Binder substitutions against a DUF4240 domain-containing protein

A lone phenylalanine sits among aspartates and glutamates at the binding site of the target, a DUF4240 domain-containing protein. Facing it is a 71-residue minibinder. All structures and changes in binding described here are computed, and none is measured.

Target: MDETEFWEHVDAAREAAAGDPDEQADVLVERLTRLDPEAVTYFARHFEVRYRRAFQWDLWAAAWILLDGVSDDAFDAFRCWLIGQGRHVFEGAAHDADALAELLEDFDEELDGEAEDLGFAADEAYEQLTGGELPELGLPERSSDPAGAPLDLEDDTALAERLPRLWDRFRG

Starting binder: GRPLTEKEQHRLEYIAFMGRRHEYFRAKAAELEASGGPEEDLERARRKAATARDLHERHVENYPELVRSLQ

Co-folded model of the target and the binder:
């Protein structure tokens, strides 16, 4: 499975779910259970690489603005949700978190922004297919620190200076 | 003990996730039942809750030493 196939599965599941993240995860598991177990492991690897790339101070600040504060667990779920939005939104936000102000057509803080289930879709599918656990992905150890320049996420002035377009749209 | 490997850490995260998924869908099923929601949605929520519960129990049973390391 190459990156194009990875995004095709993510997008097909999102479209079938009509933007409901719980439904997207369910459809994604169903799609993955139709693949060979090896293909499911490559999907998991593609997901993990993006999940790690999204571990950034700027994206944490974006999650804080969009969700009016986030716990560490909620930021983990936000990164899964961001991948679920597809290649265009994910790559744009990973490059420039403030671009979410334009990349997101809408955002409902009660329905959007957290999709933990997407992060375990490959584990669930692999176990359904094989009765065993998803194998090691062959990746280096996760970084313990977010990329980029740290900021005080509880400081509204710092948030507005770091992500001015996103701040103006959602908090301003 | 020693620090957990990345595989052991992921396994613990997956076990915890299945527990949260069980609670989420159990609560969703209760809400749908109480509000008279669509029968298909209620049955799906109940099925997902049962699947998550069974997976959670299986992994807890299979990795008792790893689960005890959380305590």
């Amino acid at each position: 499975m190459d990156e194009t196939e990875f995004w095709e599965h993510v997008d097909a599941a999102r479209e079938a779910a009509a933007g409901d993240p719980d439904e997207q995860a369910d459809v994604l598991v169903e799609r993955l259970t139709r693949l060979d177990p090896e293909a499911v492991t490559y999907f998991a690897r593609h997901f993990e690489v993006r999940y790690r790339r999204a571990f950034q101070w700027d994206l944490w600040a974006a999650a804080w603005i969009l969700l009016d504060g986030v716990s560490d667990d909620a930021f983990d779920a936000f990164r899964c949700w961001l991948i679920g939005q597809g290649r265009h939104v994910f790559e744009g936000a990973a490059h420039d978190a403030d671009a979410l102000a334009e990349l997101l057509e809408d955002f409902d803080e009660e329905l959007d922004g957290e999709a933990e289930d997407l992060g375990f879709a490959a584990d669930e599918a692999y176990e359904q297919l094989t009765g065993g656990e998803l194998p090691e992905l062959g990746l280096p150890e996760r970084s313990s620190d977010p990329a980029g320049a740290p900021l005080d996420l509880e400081d509204d002035t710092a948030l507005a200076e770091r992500l001015p377009r996103l701040w103006d749209r959602f908090r301003g | 003990g020693r620090p957990l490997t990345e595989k052991e850490q992921h396994r613990l995260e997956y076990i915890a996730f299945m527990g949260r998924r069980h609670e989420y869908f159990r609560a969703k099923a209760a809400e749908l039942e109480a509000s008279g929601g669509p029968e298909e949605d209620l049955e799906r929520a109940r099925r997902k809750a049962a699947t998550a519960r069974d997976l959670h129990e299986r992994h807890v049973e299979n990795y008792p030493e790893l689960v005890r390391s959380l305590q």

That phenylalanine is the target's F120, and the binder's H10, Y14 and F17 lie against it from helix 1. Around them, arginines and lysines from helices 1 and 2 pair with target carboxylates. Each mutant is built on and compared with the reference, the best design so far, which is initially the starting binder. Substitutions are always in the binder.

Mutant 1. R to Y at position 21, in helix 1, replaces an arginine that forms salt bridges with the target's D26 and D117. Predicted effect on binding: probable impairment. The mutant cannot be placed reliably on the target, so its contacts are unknown. A neutral ring presumably cannot stand in for a positive charge between carboxylates.

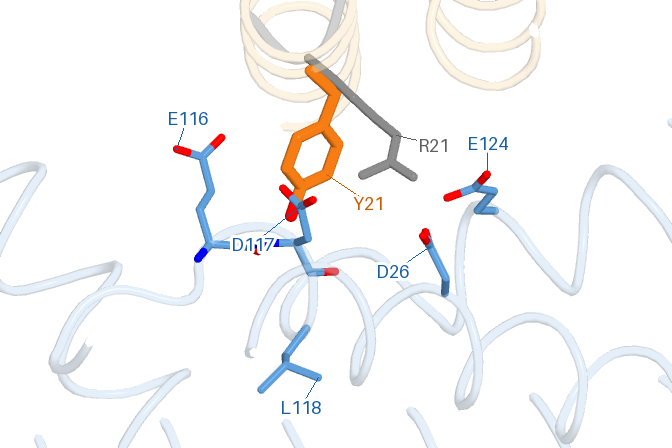
R to Y at position 21, overlaid on the reference pose near target D26 and D117, with the old side chain gray, the new one orange and target residues blue. The close-ups each come from a single predicted structure, whose polar contacts are dashed; the discussion ignores those that don't recur across predictions.

Mutant 2. R to S at position 44, in helix 2, removes a salt bridge to the target's E23. Under this variant, interaction with the target is expected to be disfavoured. No dependable binding arrangement emerges. Serine is short and uncharged, and probably leaves E23 without this partner.

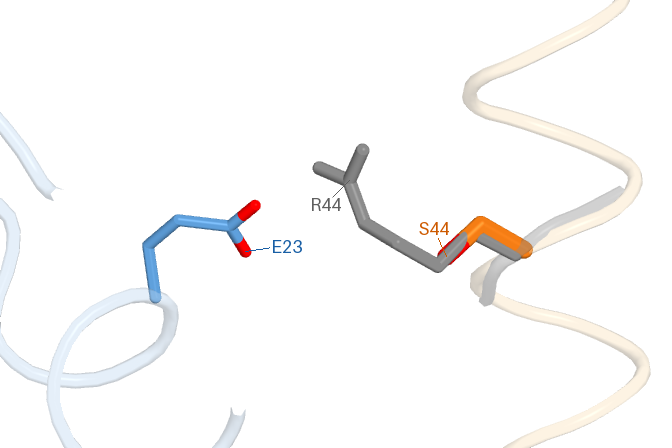
R to S at position 44, overlaid on the reference pose beside target E23.

Mutant 3. K to N at position 48, in helix 2, changes a lysine that rests against the target's D26 and pairs with both D26 and E23. With asparagine, the modelled complex seems more loosely bound, and its geometry is uncertain. An amide can donate hydrogen bonds, but it likely lacks the reach and charge to serve this acidic cluster.

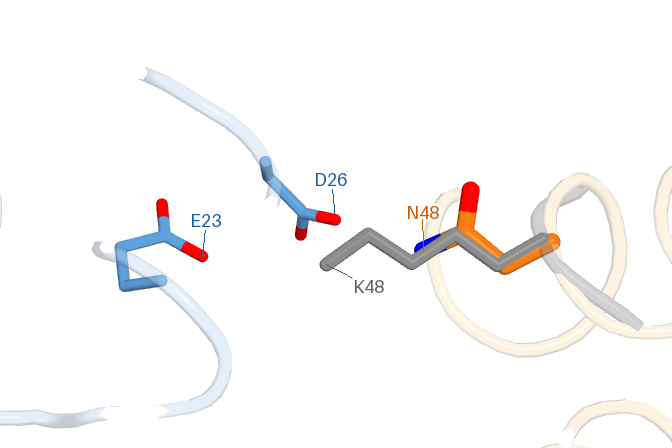
K to N at position 48, overlaid on the reference pose with target E23 and D26.

Mutant 4. E to P at position 13 accompanies R to Y at position 21, both in helix 1. E13 only grazes the target's F120 and R142, while R21 bridges D26 and D117. In the presence of this pair, predicted binding appears diminished, with no trustworthy placement. Proline tends to disrupt helices, but the tyrosine is already unfavourable alone, so any added cost is unknown.

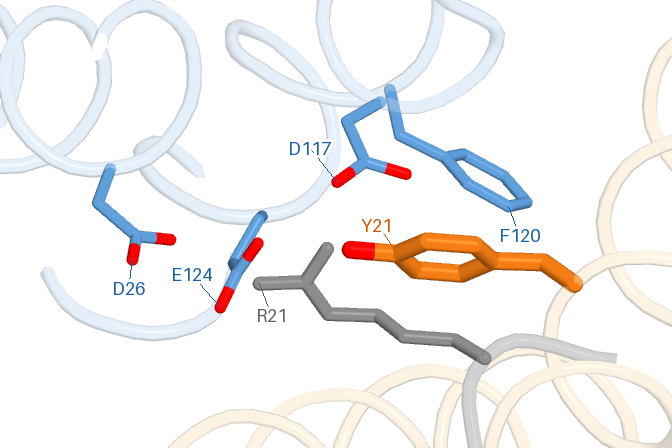
R to Y at position 21, with target D26, D117, F120 and E124.

Mutant 5. R to Q at position 20, in helix 1, comes with Y to F at position 63, in a loop. R20 pairs with the target's E116, and Y63 touches and hydrogen-bonds to its E133. Computed effect on binding: probable impairment. The model does not settle on an interface. Losing either the charge or the hydroxyl could be responsible.

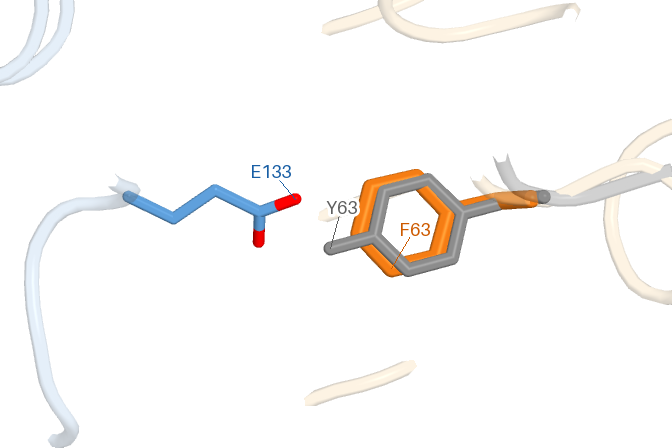
Y to F at position 63, overlaid on the reference pose next to target E133.

Mutant 6. H to R at position 10, in helix 1, replaces a histidine that contacts the target's F120 and hydrogen-bonds to its D123. Under this variant, interaction is predicted to be essentially unaffected. The arginine forms salt bridges with target E48 and D123 and touches L134, but leaves F120 and approaches the positive R142. Gains and losses plausibly cancel, and the reference keeps histidine.

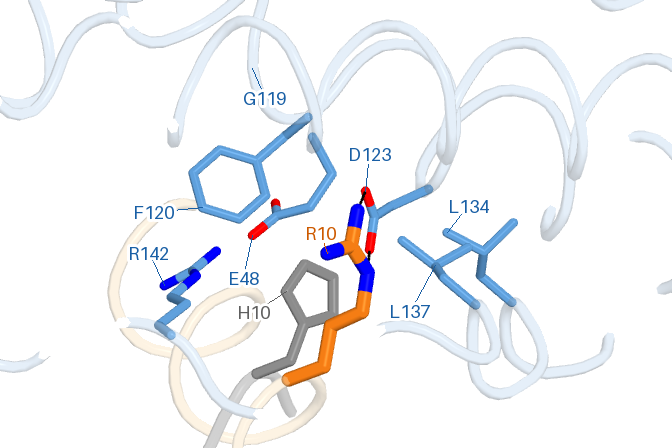
H to R at position 10, among target E48, F120, D123, L134 and R142.

Mutant 7. R to Y at position 20 is paired with Y to F at position 24, both in helix 1. R20 has its salt bridge to the target's E116, and Y24 just brushes its D22. With these substitutions, the computed complex seems more loosely bound, and no convincing arrangement is found. The missing charge is a plausible cause, though the missing hydroxyl may also matter.

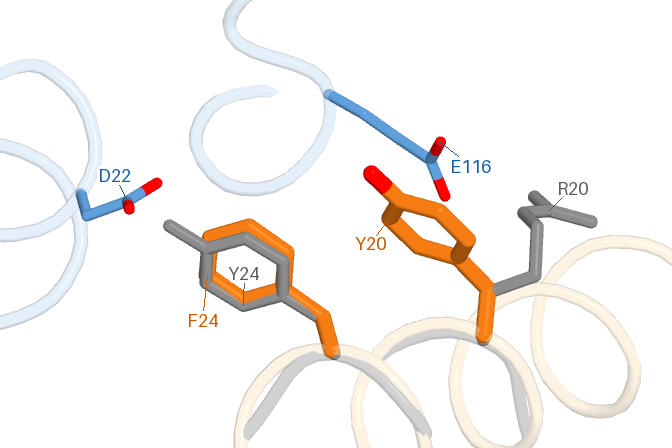
R to Y at position 20 and Y to F at position 24, overlaid on the reference pose with target D22 and E116.

Mutant 8. R to D at position 20 and K to Y at position 28 alter helix 1 residues that pair with the target's E116 and D22, respectively. In their presence, modelled binding appears diminished, and the binder's position is unresolved. Aspartate would face a like charge and tyrosine cannot form a salt bridge, so either may contribute.

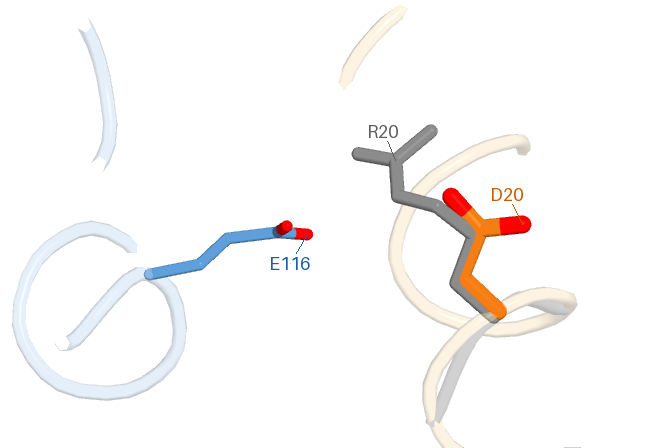
R to D at position 20, overlaid on the reference pose beside target E116.

Mutant 9. R to N at position 20 and K to R at position 28 change the same partners of the target's E116 and D22. Predicted effect on binding: probable impairment, again without a reliable placement. Position 28 stays positive, which points suspicion at the loss of R20, although that loss is not tested alone.

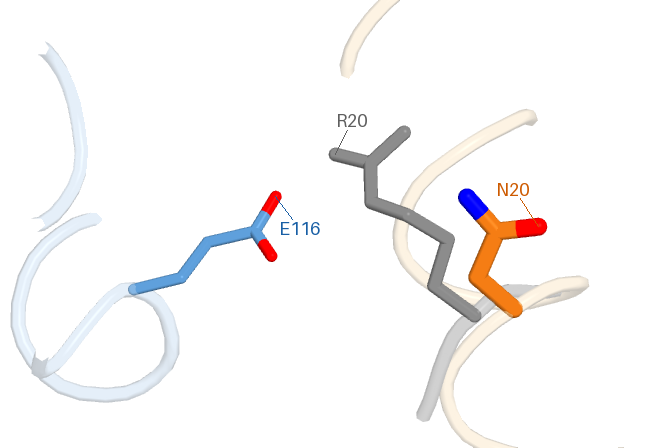
R to N at position 20, with target E116.

Mutant 10. R to K at position 11, in helix 1, replaces an arginine that lies along the target's E133 and pairs with it. Under this variant, interaction is expected to be about the same. Lysine keeps the salt bridge with less packing, suggesting that charge matters more here than shape. The reference retains arginine.

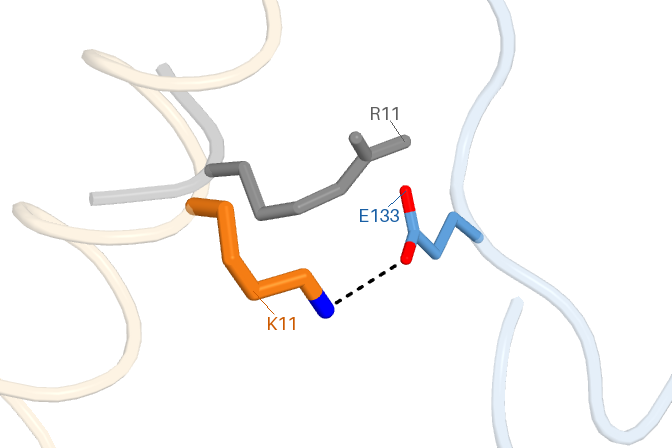
R to K at position 11, with target E133.

Mutant 11. R to I at position 11 joins Y to R at position 14, both in helix 1. R11 pairs with the target's E133, while Y14 lies against F120 and D123 and hydrogen-bonds to E127. With both substitutions, the predicted complex seems more loosely bound and has no well-defined geometry. The new arginine evidently does not make up for losing a salt bridge and a central ring, whose costs cannot be separated.

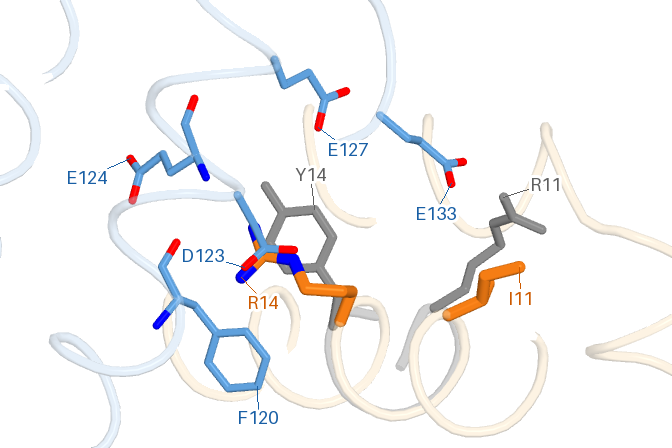
R to I at position 11 and Y to R at position 14, overlaid on the reference pose with target F120, D123, E127 and E133.

Mutant 12. F to Y at position 17, in helix 1, changes a ring that sits against the target's E116, D117 and F120. In the presence of tyrosine, predicted binding appears greatly enhanced. The ring keeps D117 and F120, trades E116 for E124, and hydrogen-bonds to E124. The binder's R20 also gains a salt bridge to D117. The hydroxyl probably satisfies a nearby carboxylate while preserving aromatic packing. This mutant becomes the reference.

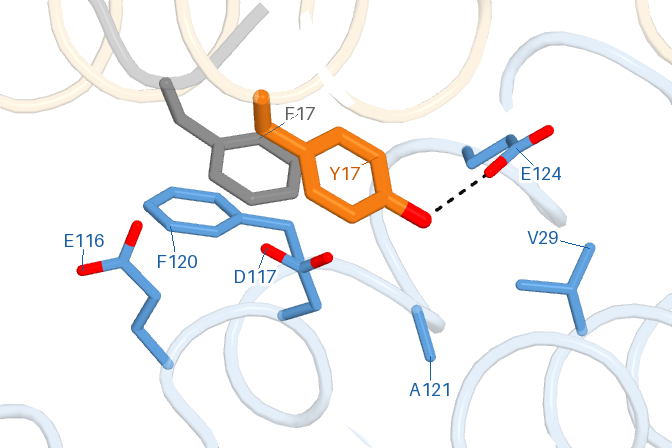
F to Y at position 17, with target E116, D117, F120 and E124.

Mutant 13. M to K at position 18, in helix 1, replaces a methionine with no persistent target contact. Computed effect on binding: probable impairment, and a large one. Lysine forms a salt bridge with the target's E124, and the binder's R21 gains one with D117. However, the binder's K7 loses target E136, and its Y14 loses a hydrogen bond to the D123 backbone. Another side chain at E124 may unsettle the surrounding fit, despite its complementary charge.

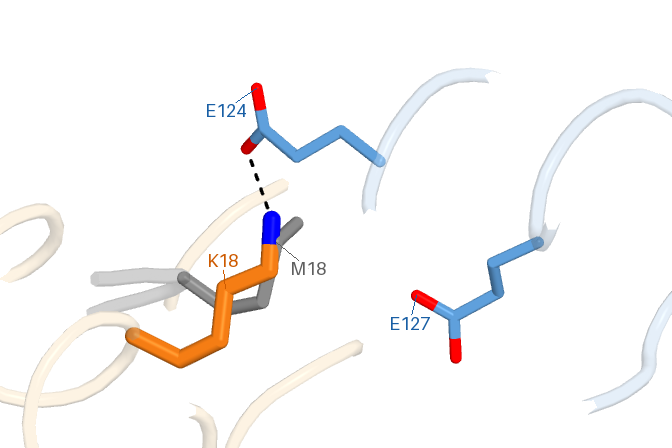
M to K at position 18, with target E124 and E127.

Mutant 14. R to Y at position 58, in helix 2, comes with Y to M at loop position 63. R58 pairs with the target's E127 and hydrogen-bonds to the G131 backbone, and Y63 hydrogen-bonds to E133. Under this variant, interaction is predicted to be strongly disfavoured, with no credible placement. This edge of the interface probably needs its polar links, though neither substitution is isolated.

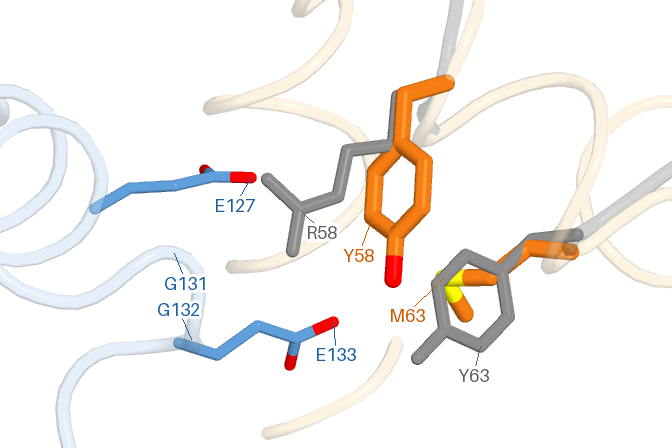
R to Y at position 58 and Y to M at position 63, overlaid on the reference pose with target E127, G131 and E133.

Mutant 15. E to R at position 13, in helix 1, accompanies T to I at position 51, in helix 2. In the reference, E13 contacts the target's F120 and T51 its Q128. With this pair, the modelled complex seems more tightly bound. R13 stays against F120 and adds a salt bridge to target D76, despite approaching R142, while I51 still contacts Q128. Charge reversal plausibly suits this acidic surface, but isoleucine's larger nonpolar surface may also help. Both substitutions enter the reference.

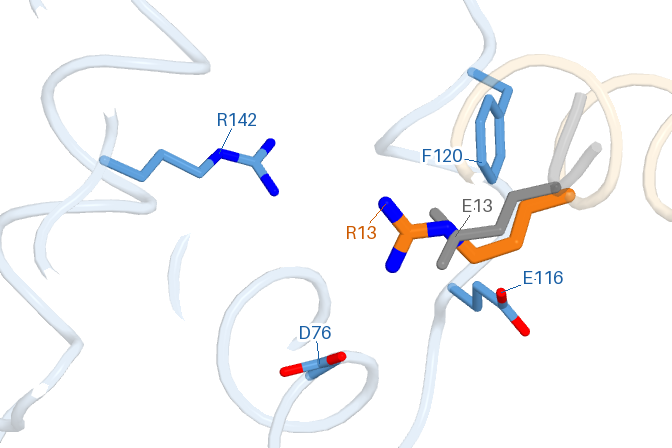
E to R at position 13, with target D76, F120 and R142.

Mutant 16. M to F at position 18 again replaces the methionine that makes no lasting contact. In the presence of phenylalanine, computed binding appears diminished. The new ring presses on the target's E124, and the binder's Y14 loses its packing there. As with lysine, the likely problem is intrusion on a residue already well engaged.

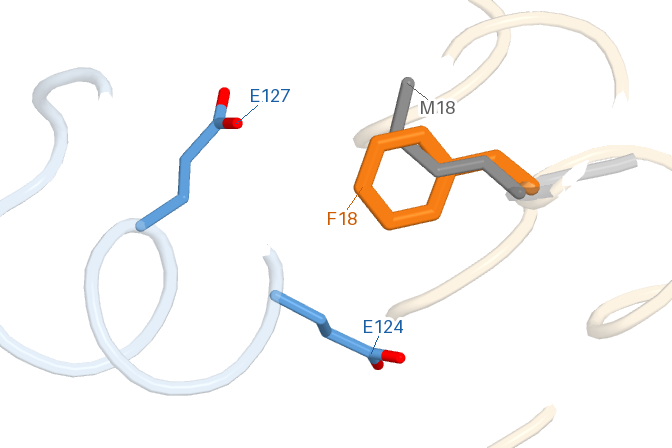
M to F at position 18, with target E124 and E127.

Mutant 17. Y to W at position 17 changes the ring that contacts the target's D117, F120 and E124 and hydrogen-bonds to E124. Predicted effect on binding: probable impairment, by a wide margin. Tryptophan touches the same residues, but its hydrogen bond goes to D117. Since phenylalanine also trails tyrosine, the bond to E124 seems the important feature, though extra bulk may hurt too.

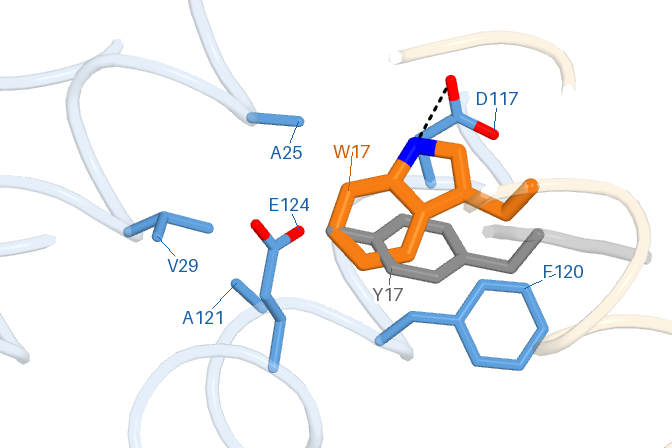
Y to W at position 17, with target D117, F120 and E124.

Mutant 18. R to Q at position 11 is combined with M to F at position 18. R11 pairs with the target's E133, and M18 has no regular partner. Under this variant, interaction is expected to be disfavoured. Glutamine makes no persistent contact, and phenylalanine again takes the place of the binder's Y14 against target E124. That substitution is unfavourable alone, so glutamine's share is unclear.

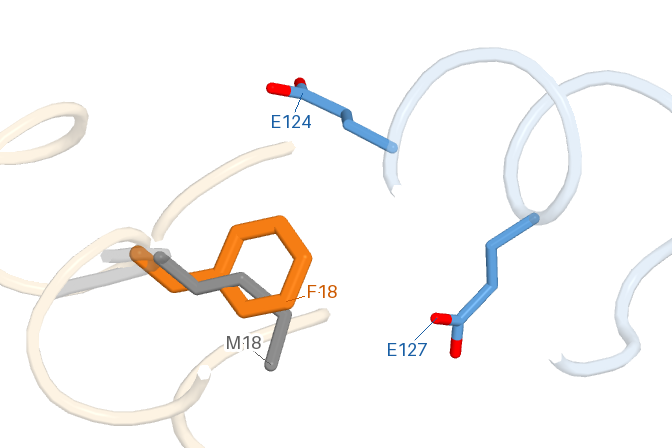
M to F at position 18, shown beside target E124 and E127.

The best design overall is mutant 15, carrying E to R at position 13, F to Y at position 17 and T to I at position 51. It is predicted to bind far better than the starting binder, and its interface is modelled with confidence.

Final binder: GRPLTEKEQHRLRYIAYMGRRHEYFRAKAAELEASGGPEEDLERARRKAAIARDLHERHVENYPELVRSLQ

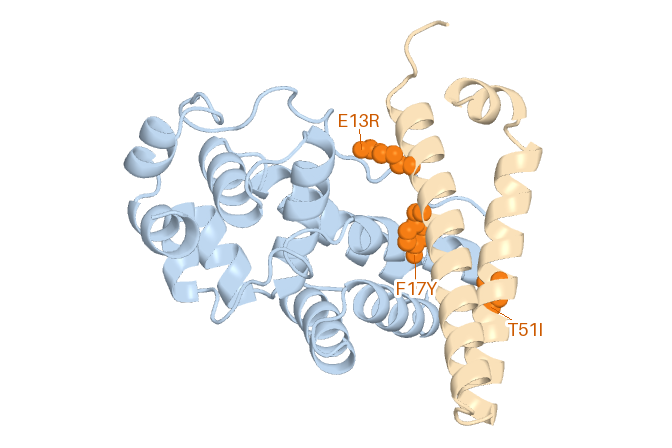
The final complex, with the target pale blue, the binder pale orange and side chains that differ from the start as orange spheres.

For this target, the predictions favour an aromatic centre ringed by positive charge. The binder's Y14 and Y17 lie against the target's F120 while hydrogen-bonding to E127 and E124, respectively. Tyrosine at position 17 is the clearest preference, ahead of both phenylalanine and tryptophan. Position 10 accepts histidine or arginine facing target D123.

Around the centre, the predictions favour long, basic side chains. The binder's R21 and K48 serve the target's D26, and these and R44 each fare worse with the neutral replacement tried. Position 11 takes arginine or lysine opposite target E133. Support for binder R20 near E116 and D117, K28 near E23, R58 at E127, and the R13 and I51 pair comes only from combined substitutions.

The predictions argue against removing those charges, enlarging the ring at position 17, or crowding the target's E124 with lysine or phenylalanine at position 18. Even on so acidic a surface, a new salt bridge seems to help only if the neighbouring contacts survive.